The target is a DUF1840 domain-containing protein from Gammaproteobacteria, or possibly one domain of it: MLVTFKTKYYSEITLFGHIATHLLNIMGHSGTVPGAFRPEELPAALQKLMIAVDDKTNMTTDTTIDDDNDDEHDVSLRSRALPVIALLQSAIDANVNVMWE

The starting binder is a 120-residue nanobody: QLQLVESGGGLVQPGGSLRLSCEASGFSISRHIMGWYRQAPGKQRELVAYIYFDGYTRYADSVKGRFTISRDNAKNTVYLQMNSLRPEDTAIYYCAKLYLVGGRFEASYWGKGTPVTVSS

The predicted pose of the binder on its target:
């Protein structure tokens, strides 16, 4: 039920399996375990994940932001994705693979 | 030896245009998210535009439709085309290599900045 993402120069990230599969699907992967991204695949995977969490928080705040307190769903996705994003960024900088098991 | 060098700033009248350039050295921009910040006097730096690896772009609402970010990976250069400039665009403009921390973009490295003044 747990899936651990690993890369050479960064701390491991362990998630519940259904969360890990969801993030992998966003990144364009089927979500099978175990698996890996080769270094050349990482920019596309990272971009897809970053776009999924990017839409409201990285630019000037839109005054029409939905404030009806359904933030828990968005926060949960963001909270789970951010560590994986950090791991992917490290792997891209070091030009190494990312694996999960 | 990492450097980001911005150029193209200057004094311009309202309604005018400027094109900023940012030449990178010591790393390749082709695998990184690059962006432009600006800092007006007395204000915090704000991210105004950024561009992903494949050319996907995002803009602050205050500059949408007027500013265009682009990249030329062969020249290791990022551009900011600024059209229909207004006095409120007056700021020092900074090129940055971006990473995401805590749900926000942070600059992992900054350029030195190029000043832009928009006034009659």
């Amino acid at each position: 039920m747990l899936v651990t993402f690993k890369t050479k120069y960064y701390s491991e990230i362990t998630l519940f399996g259904h969360i890990a599969t969801h993030l992998l699907n966003i990144m364009g992967h089927s979500g099978t375990v175990p698996g890996a991204f080769r270094p050349e695949e990482l920019p596309a995977a990272l971009q897809k994940l970053m776009i999924a969490v990017d839409d409201k928080t990285n630019m000037t705040t839109d005054t029409t932001i939905d404030d009806d307190n359904d933030d828990e769903h968005d926060v949960s996705l963001r909270s789970r994705a951010l560590p994986v994003i950090a791991l992917l960024q490290s792997a891209i900088d070091a030009n190494v693979n990312v694996m999960w098991e | 030896q990492l450097q980001l060098v911005e150029s193209g700033g200057g004094l311009v009248q309202p309604g005018g245009s400027l094109r900023l350039s940012c030449e990178a050295s010591g790393f390749s921009i082709s695998r990184h998210i690059m962006g432009w910040y600006r800092q007006a006097p007395g204000k915090q730096r704000e991210l105004v535009a950024y561009i992903y690896f494949d050319g996907y772009t995002r803009y602050a609402d205050s500059v949408k439709g007027r500013f265009t970010i682009s990249r030329d990976n062969a020249k290791n250069t990022v551009y900011l085309q600024m059209n229909s400039l207004r006095p409120e665009d007056t700021a020092i403009y900074y090129c940055a290599k971006l990473y995401l921390v805590g749900g926000r973009f942070e600059a992992s490295y900054w350029g030195k900045g190029t000043p832009v003044t928009v006034s009659s």

The site is mostly helical. It takes in target residues from Pro39 to Met59, a loop running on to Thr63, and a second stretch from Arg78 to Asn95. Numbering is sequential along each chain, with no antibody scheme applied. All structures and outcomes here are computer predictions, not laboratory measurements.

## Y50F

What happens when Tyr50, in the binder's CDR2, loses its hydroxyl through Y50F? The mutant ranks worse than the start. Neither design can be placed on the target with confidence, so contacts offer no explanation, though the result suggests that the hydroxyl is useful.

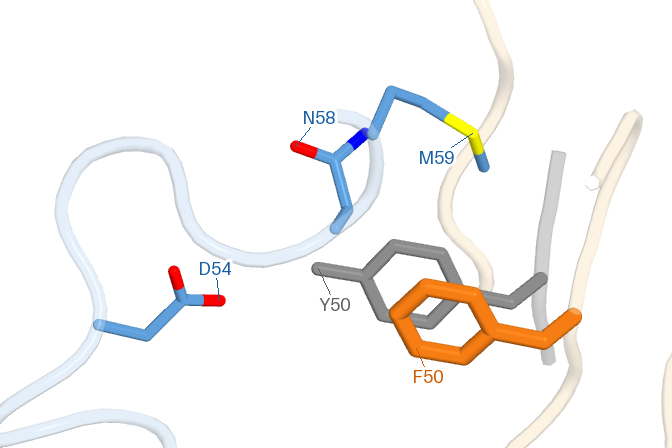
Y50F near target Asp54, Asn58 and Met59, with the old side chain in gray, the new one in orange and the target's residues in blue. Throughout, dashed lines are the polar contacts of just the one model drawn; the text follows the consensus of the predictions, so the two can differ.

## Y52Q

Can glutamine stand in for another CDR2 tyrosine, as in Y52Q? Predicted affinity falls relative to the start. Again there is no reliable pose to inspect. Glutamine can still form hydrogen bonds, so the missing ingredient may be the ring's reach or flat surface.

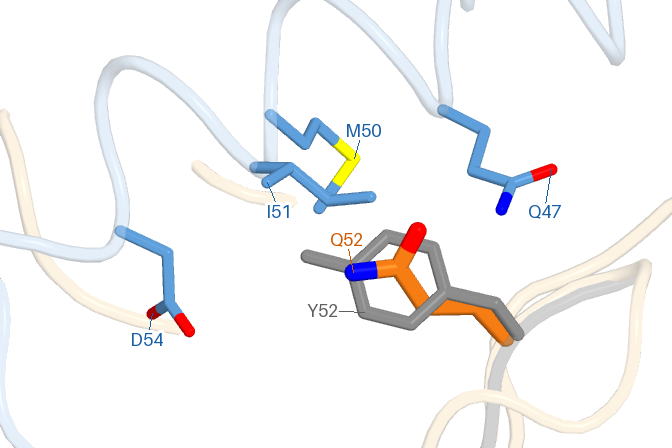
Y52Q with target Gln47, Met50, Ile51 and Asp54.

## Y50D

How does a short, acidic side chain fare at binder position 50? Y50D is predicted to be damaging, and the start remains the best design so far. The pose is still uncertain, but neither a bare ring nor a small polar group seems to replace tyrosine, which offers both ring and polarity.

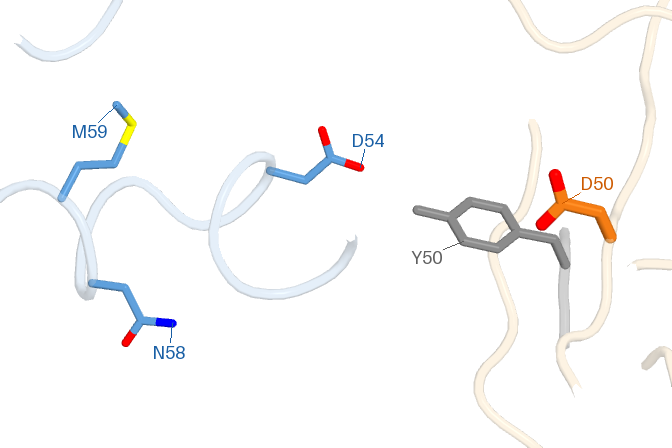
Y50D with target Asp54, Asn58 and Met59.

## F53L

What does F53L, trading an aromatic ring for a smaller aliphatic side chain, do in CDR2? Predicted affinity rises, and the swap is carried forward. The binder now has a confident pose, with its Leu53 resting against target Pro43 and making a backbone hydrogen bond to target Gln47. Leucine may fit this helical surface more easily than a rigid ring, although there is no trustworthy earlier pose for comparison.

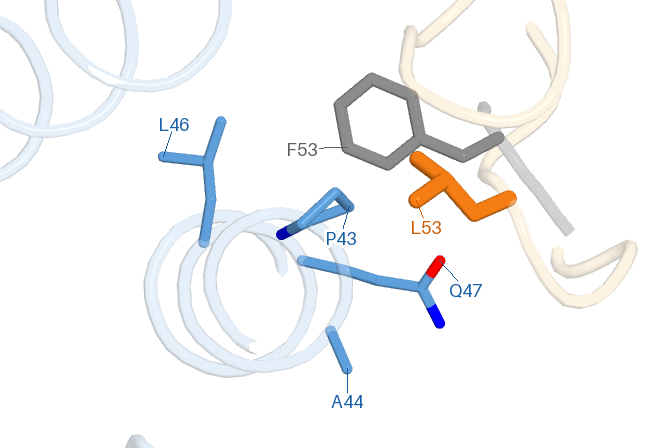
F53L with target Pro43, Ala44, Leu46 and Gln47.

## Y99R

What if Y99R puts a positive charge into CDR3? The swap is predicted to be advantageous and joins F53L in the best design so far.

The old tyrosine lies against target Gln89 and Asp93 and hydrogen bonds to the latter. Arginine keeps the Gln89 contact and forms a salt bridge with Asp93, plausibly a better match for an acidic neighbor. Changes elsewhere may also contribute. Binder Arg58 settles against target Asp54, while binder Leu100 and the backbone of binder Phe105 engage target Asn58. Binder Arg31 gives up its packing against target Ile92.

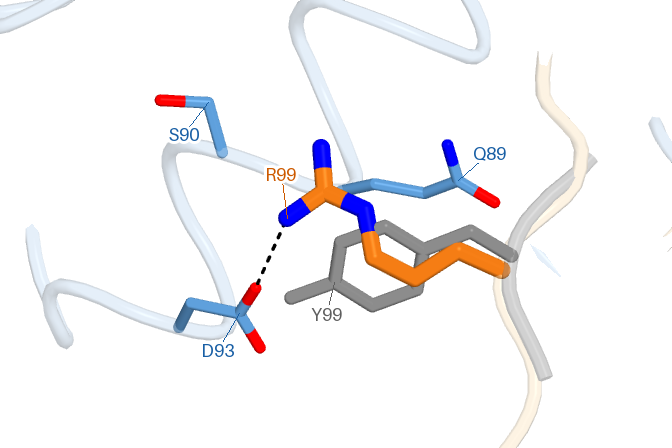
Y99R with target Gln89, Ser90 and Asp93.

## H32Y

Does a larger ring in CDR1, through H32Y, make a difference? The mutant ranks about the same, and histidine stays. Binder His32 only grazes target Ile92 and Asp93, whereas tyrosine packs against the first and hydrogen bonds to the second. Meanwhile, binder Leu100 and Phe105 lose their contacts with target Asn58, so the gains and losses may cancel.

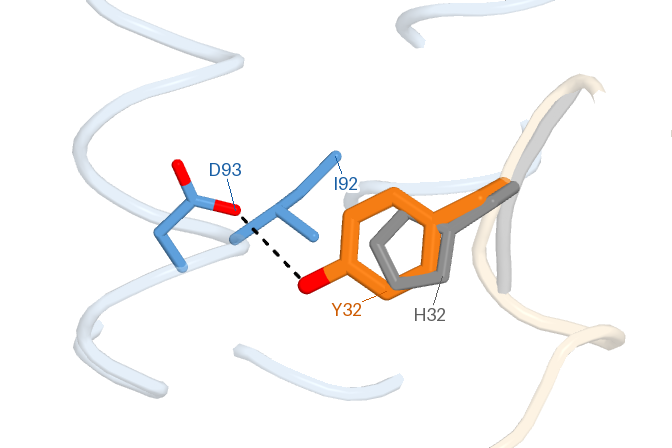
H32Y with target Ile92 and Asp93.

## L53P

How does CDR2 respond to the proline of L53P? Predicted affinity falls sharply. Leucine touches target Pro43 and makes a backbone hydrogen bond to target Gln47, but the mutant has no dependable pose. Proline lacks a backbone NH and restricts the shape of a loop, and either property could upset this arrangement.

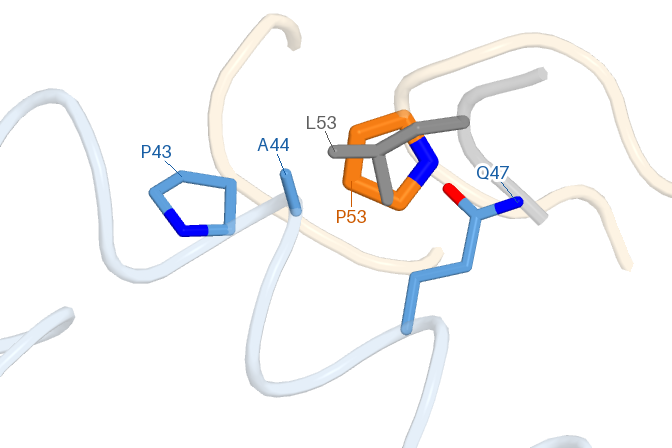
L53P with target Pro43, Ala44 and Gln47.

## Y50K

Would a long, positive side chain suit binder position 50? Y50K ranks far worse than the best design so far. There, Tyr50 hydrogen bonds to target Asp54 and lies against both that residue and target Met59. With lysine, the complex can no longer be modelled confidently. Although lysine could in principle pair with the aspartate, the phenylalanine, aspartate and lysine mutants together suggest a need for a hydroxyl held on a rigid ring.

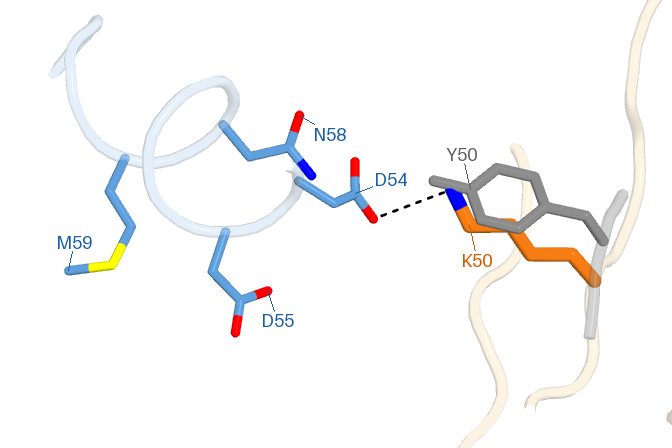
Y50K with target Asp54, Asp55, Asn58 and Met59.

## Y56Q

What comes of exchanging a CDR2 ring for an amide in Y56Q? The swap is predicted to be damaging. Binder Tyr56 leans on target Ile51, which glutamine hardly reaches. Packing also disappears between binder Tyr52 and target Met50, binder Arg58 and target Asp54, and binder Leu100 and target Asn58. The ring probably covers the hydrophobic isoleucine and helps seat the wider interface.

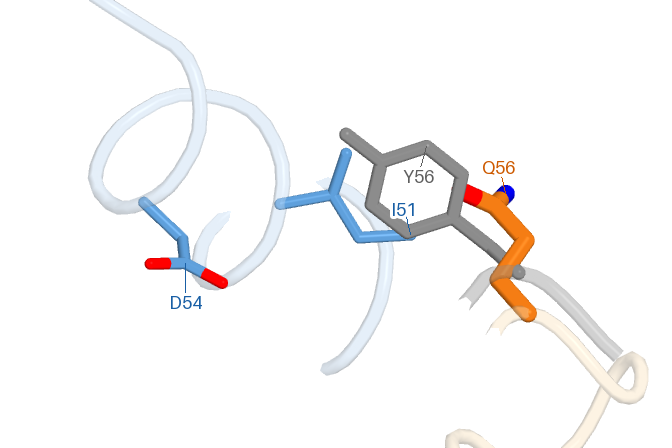
Y56Q with target Ile51 and Asp54.

## D54T

The binder has an Asp54 of its own in CDR2, so what does D54T do there? Predicted affinity falls steeply. The aspartate nestles against target Gln47, with hydrogen bonds from both backbone and side chain, while the threonine mutant cannot be placed reliably. Threonine is neutral and branches close to the backbone, so it may be unable to reproduce that geometry.

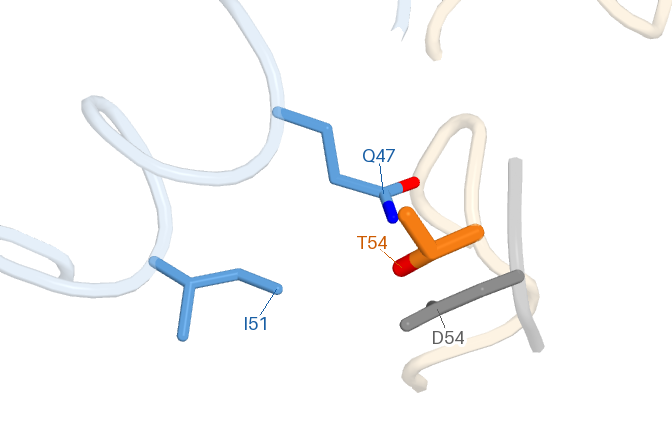
D54T, laid onto the earlier design's pose, with target Gln47 and Ile51.

## R58K

Are arginine and lysine interchangeable at binder position 58 in CDR2? R58K ranks far worse, despite keeping the charge. Arginine lies against target Asp54 and forms a salt bridge with it, whereas lysine only brushes target Asp54, Lys56 and Met59. Binder Leu100 and Phe105 also let go of target Asn58. Arginine's longer reach and flat guanidinium group seem to matter beyond charge alone.

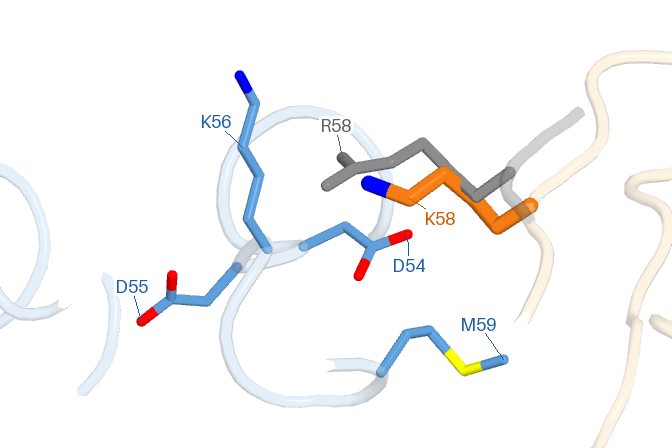
R58K with target Asp54, Asp55, Lys56 and Met59.

## D54Y

What about a large aromatic side chain at binder position 54? D54Y is predicted to be severely damaging. Aspartate's hydrogen bonds to target Gln47 give way to an uncertain pose. Since small threonine and bulky tyrosine both fare badly, the likely requirement is aspartate's compact carboxylate, and size alone is a poor explanation.

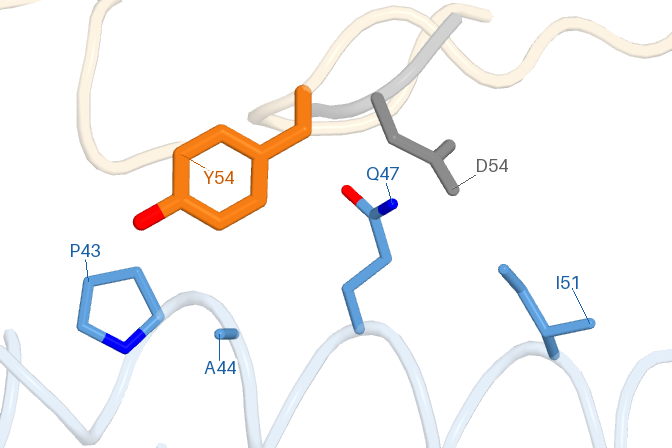
D54Y with target Pro43, Ala44, Gln47 and Ile51.

## G103E

What happens when G103E adds an acidic side chain to CDR3? The mutant ranks far worse. Binder Gly103 makes a backbone hydrogen bond to target Arg78, so glutamate might look like a natural salt-bridge partner, yet no convincing pose emerges. The loop may need a backbone shape that favors glycine, or there may be no room for a side chain.

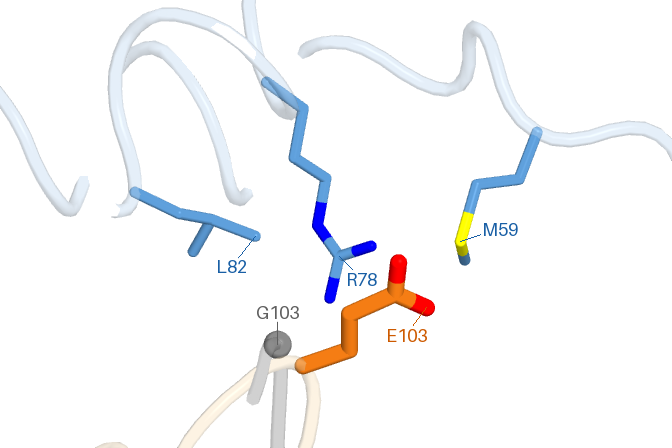
G103E with target Met59, Arg78 and Leu82.

## L53V

How does a shorter hydrophobic side chain do at binder position 53? With L53V, predicted affinity falls a long way. Local contacts do not explain this, because valine keeps both the packing against target Pro43 and the backbone hydrogen bond to target Gln47.

The differences lie farther off. Binder Arg31 regains its packing against target Ile92, but binder Arg58 stops packing against target Asp54, and binder Leu100 and Phe105 lose target Asn58. Valine's branch next to the backbone may shift how the whole binder sits.

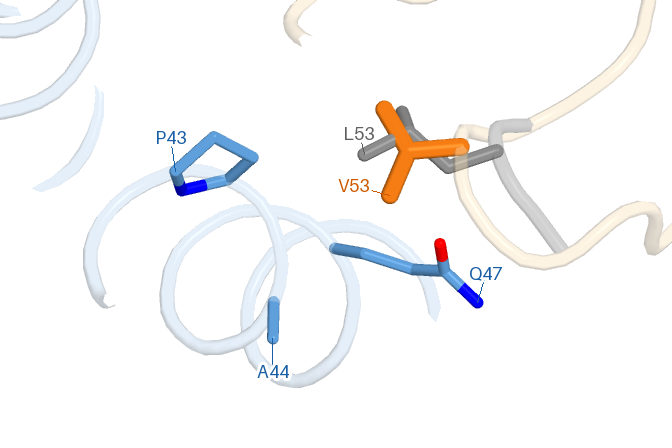
L53V with target Pro43, Ala44 and Gln47.

## I33V

What is the effect of I33V, which trims one carbon from a CDR1 side chain? Predicted affinity rises, and the swap is kept alongside F53L and Y99R. Both isoleucine and valine rest on target Met50. Around them, new packing appears between binder Tyr50 and target Asn58, and between binder Leu53 and target Gln47. Binder Arg58 shifts its packing from target Asp54 to Met59. The smaller side chain may let its neighbors settle closer to the target.

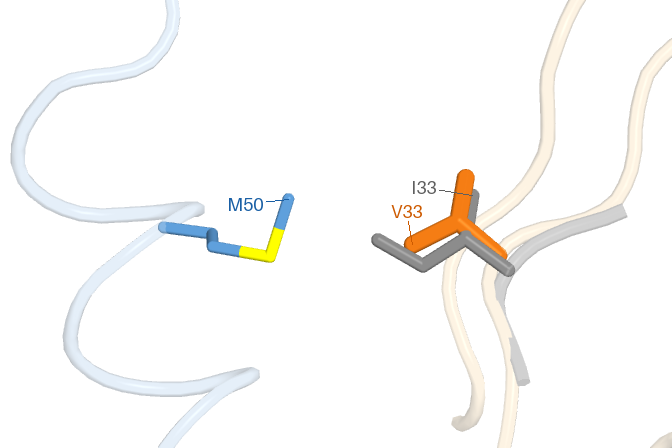
I33V with target Met50.

## H32Y beside Val33

Does H32Y behave differently with valine next door in CDR1? The swap is predicted to be tolerated, with no clear gain, and is not kept. Tyrosine again turns histidine's glancing contacts into packing against target Ile92 and a hydrogen bond to target Asp93. Binder Leu100 loses target Asn58, while binder Phe105 exchanges its backbone-to-backbone bond with that residue for a different hydrogen bond. As before, a local gain seems to be offset in CDR3.

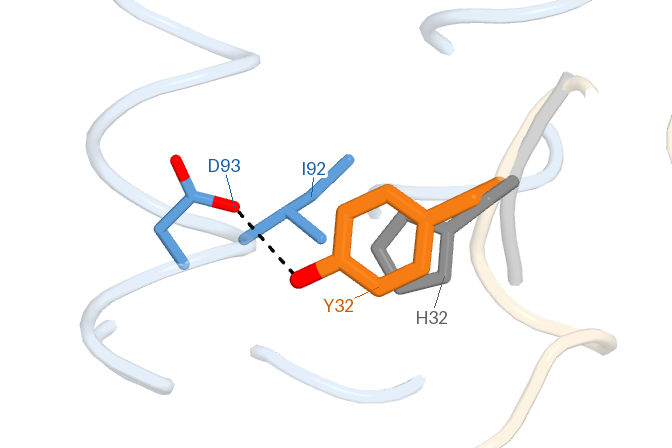
H32Y with target Ile92 and Asp93.

## L53S

Can a small polar residue serve at binder position 53? L53S leaves predicted affinity about level, and leucine stays. Serine gives up target Pro43 but keeps the packing and backbone hydrogen bond with target Gln47, although binder Asp54 loses its own packing and backbone bond there. The contacts do not show why these losses cost so little. Set beside the phenylalanine, proline and valine variants, the result suggests that modest size and an unstrained backbone count for more than hydrophobicity.

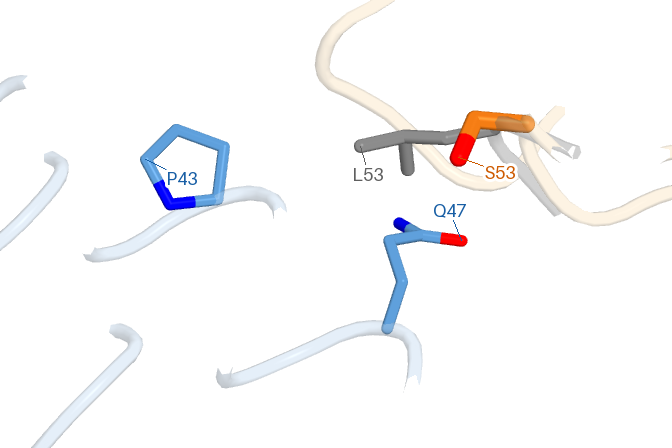
L53S with target Pro43 and Gln47.

## The best design and what the target wants

The best design overall carries I33V, F53L and Y99R, ranks far better than the start, and has a confidently predicted interface. Its sequence is: QLQLVESGGGLVQPGGSLRLSCEASGFSISRHVMGWYRQAPGKQRELVAYIYLDGYTRYADSVKGRFTISRDNAKNTVYLQMNSLRPEDTAIYYCAKLRLVGGRFEASYWGKGTPVTVSS

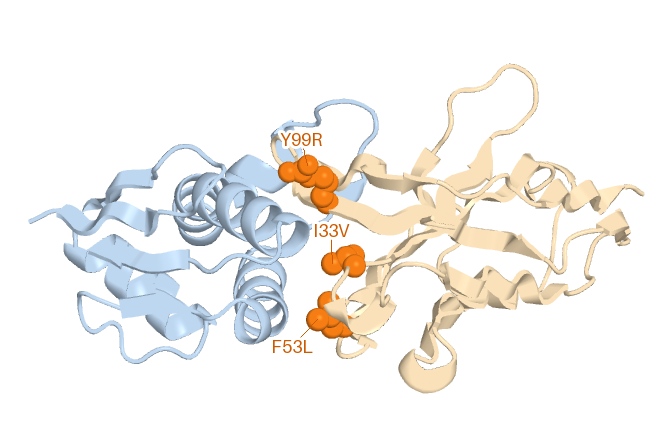
The whole final complex, with the target in pale blue, the binder in pale orange and the side chains that differ from the start as orange spheres.

The predictions favor a CDR2 that meets the target's mixed polar and hydrophobic surface with tyrosines at 50, 52 and 56. Binder Tyr50 and Tyr52 hydrogen bond to target Asp54, and the rings together cover target Met50, Ile51 and Met59. Binder position 58 prefers arginine for its salt bridge to target Asp54, and binder position 54 prefers aspartate against target Gln47. At binder position 53, leucine or serine serves.

In CDR1, the predictions favor valine at 33 over target Met50, and accept histidine or tyrosine at 32. In CDR3, they favor glycine at 103 beside target Arg78, and arginine over tyrosine at 99, although its salt bridge to target Asp93 is not among the final model's contacts. Binder Leu100 and Phe105 cover target Met50 and Asn58, while binder Arg31 and Arg104 hydrogen bond to the target's backbone, but no swaps test those positions.

The predictions argue against replacing the tyrosines at binder positions 50, 52 and 56, or using phenylalanine, proline or valine at 53, threonine or tyrosine at 54, or lysine at 58. They also warn against choosing a charge simply because its opposite lies nearby, as with Y50K and G103E. This target appears to reward a complementary charge only when the side chain's shape fits too.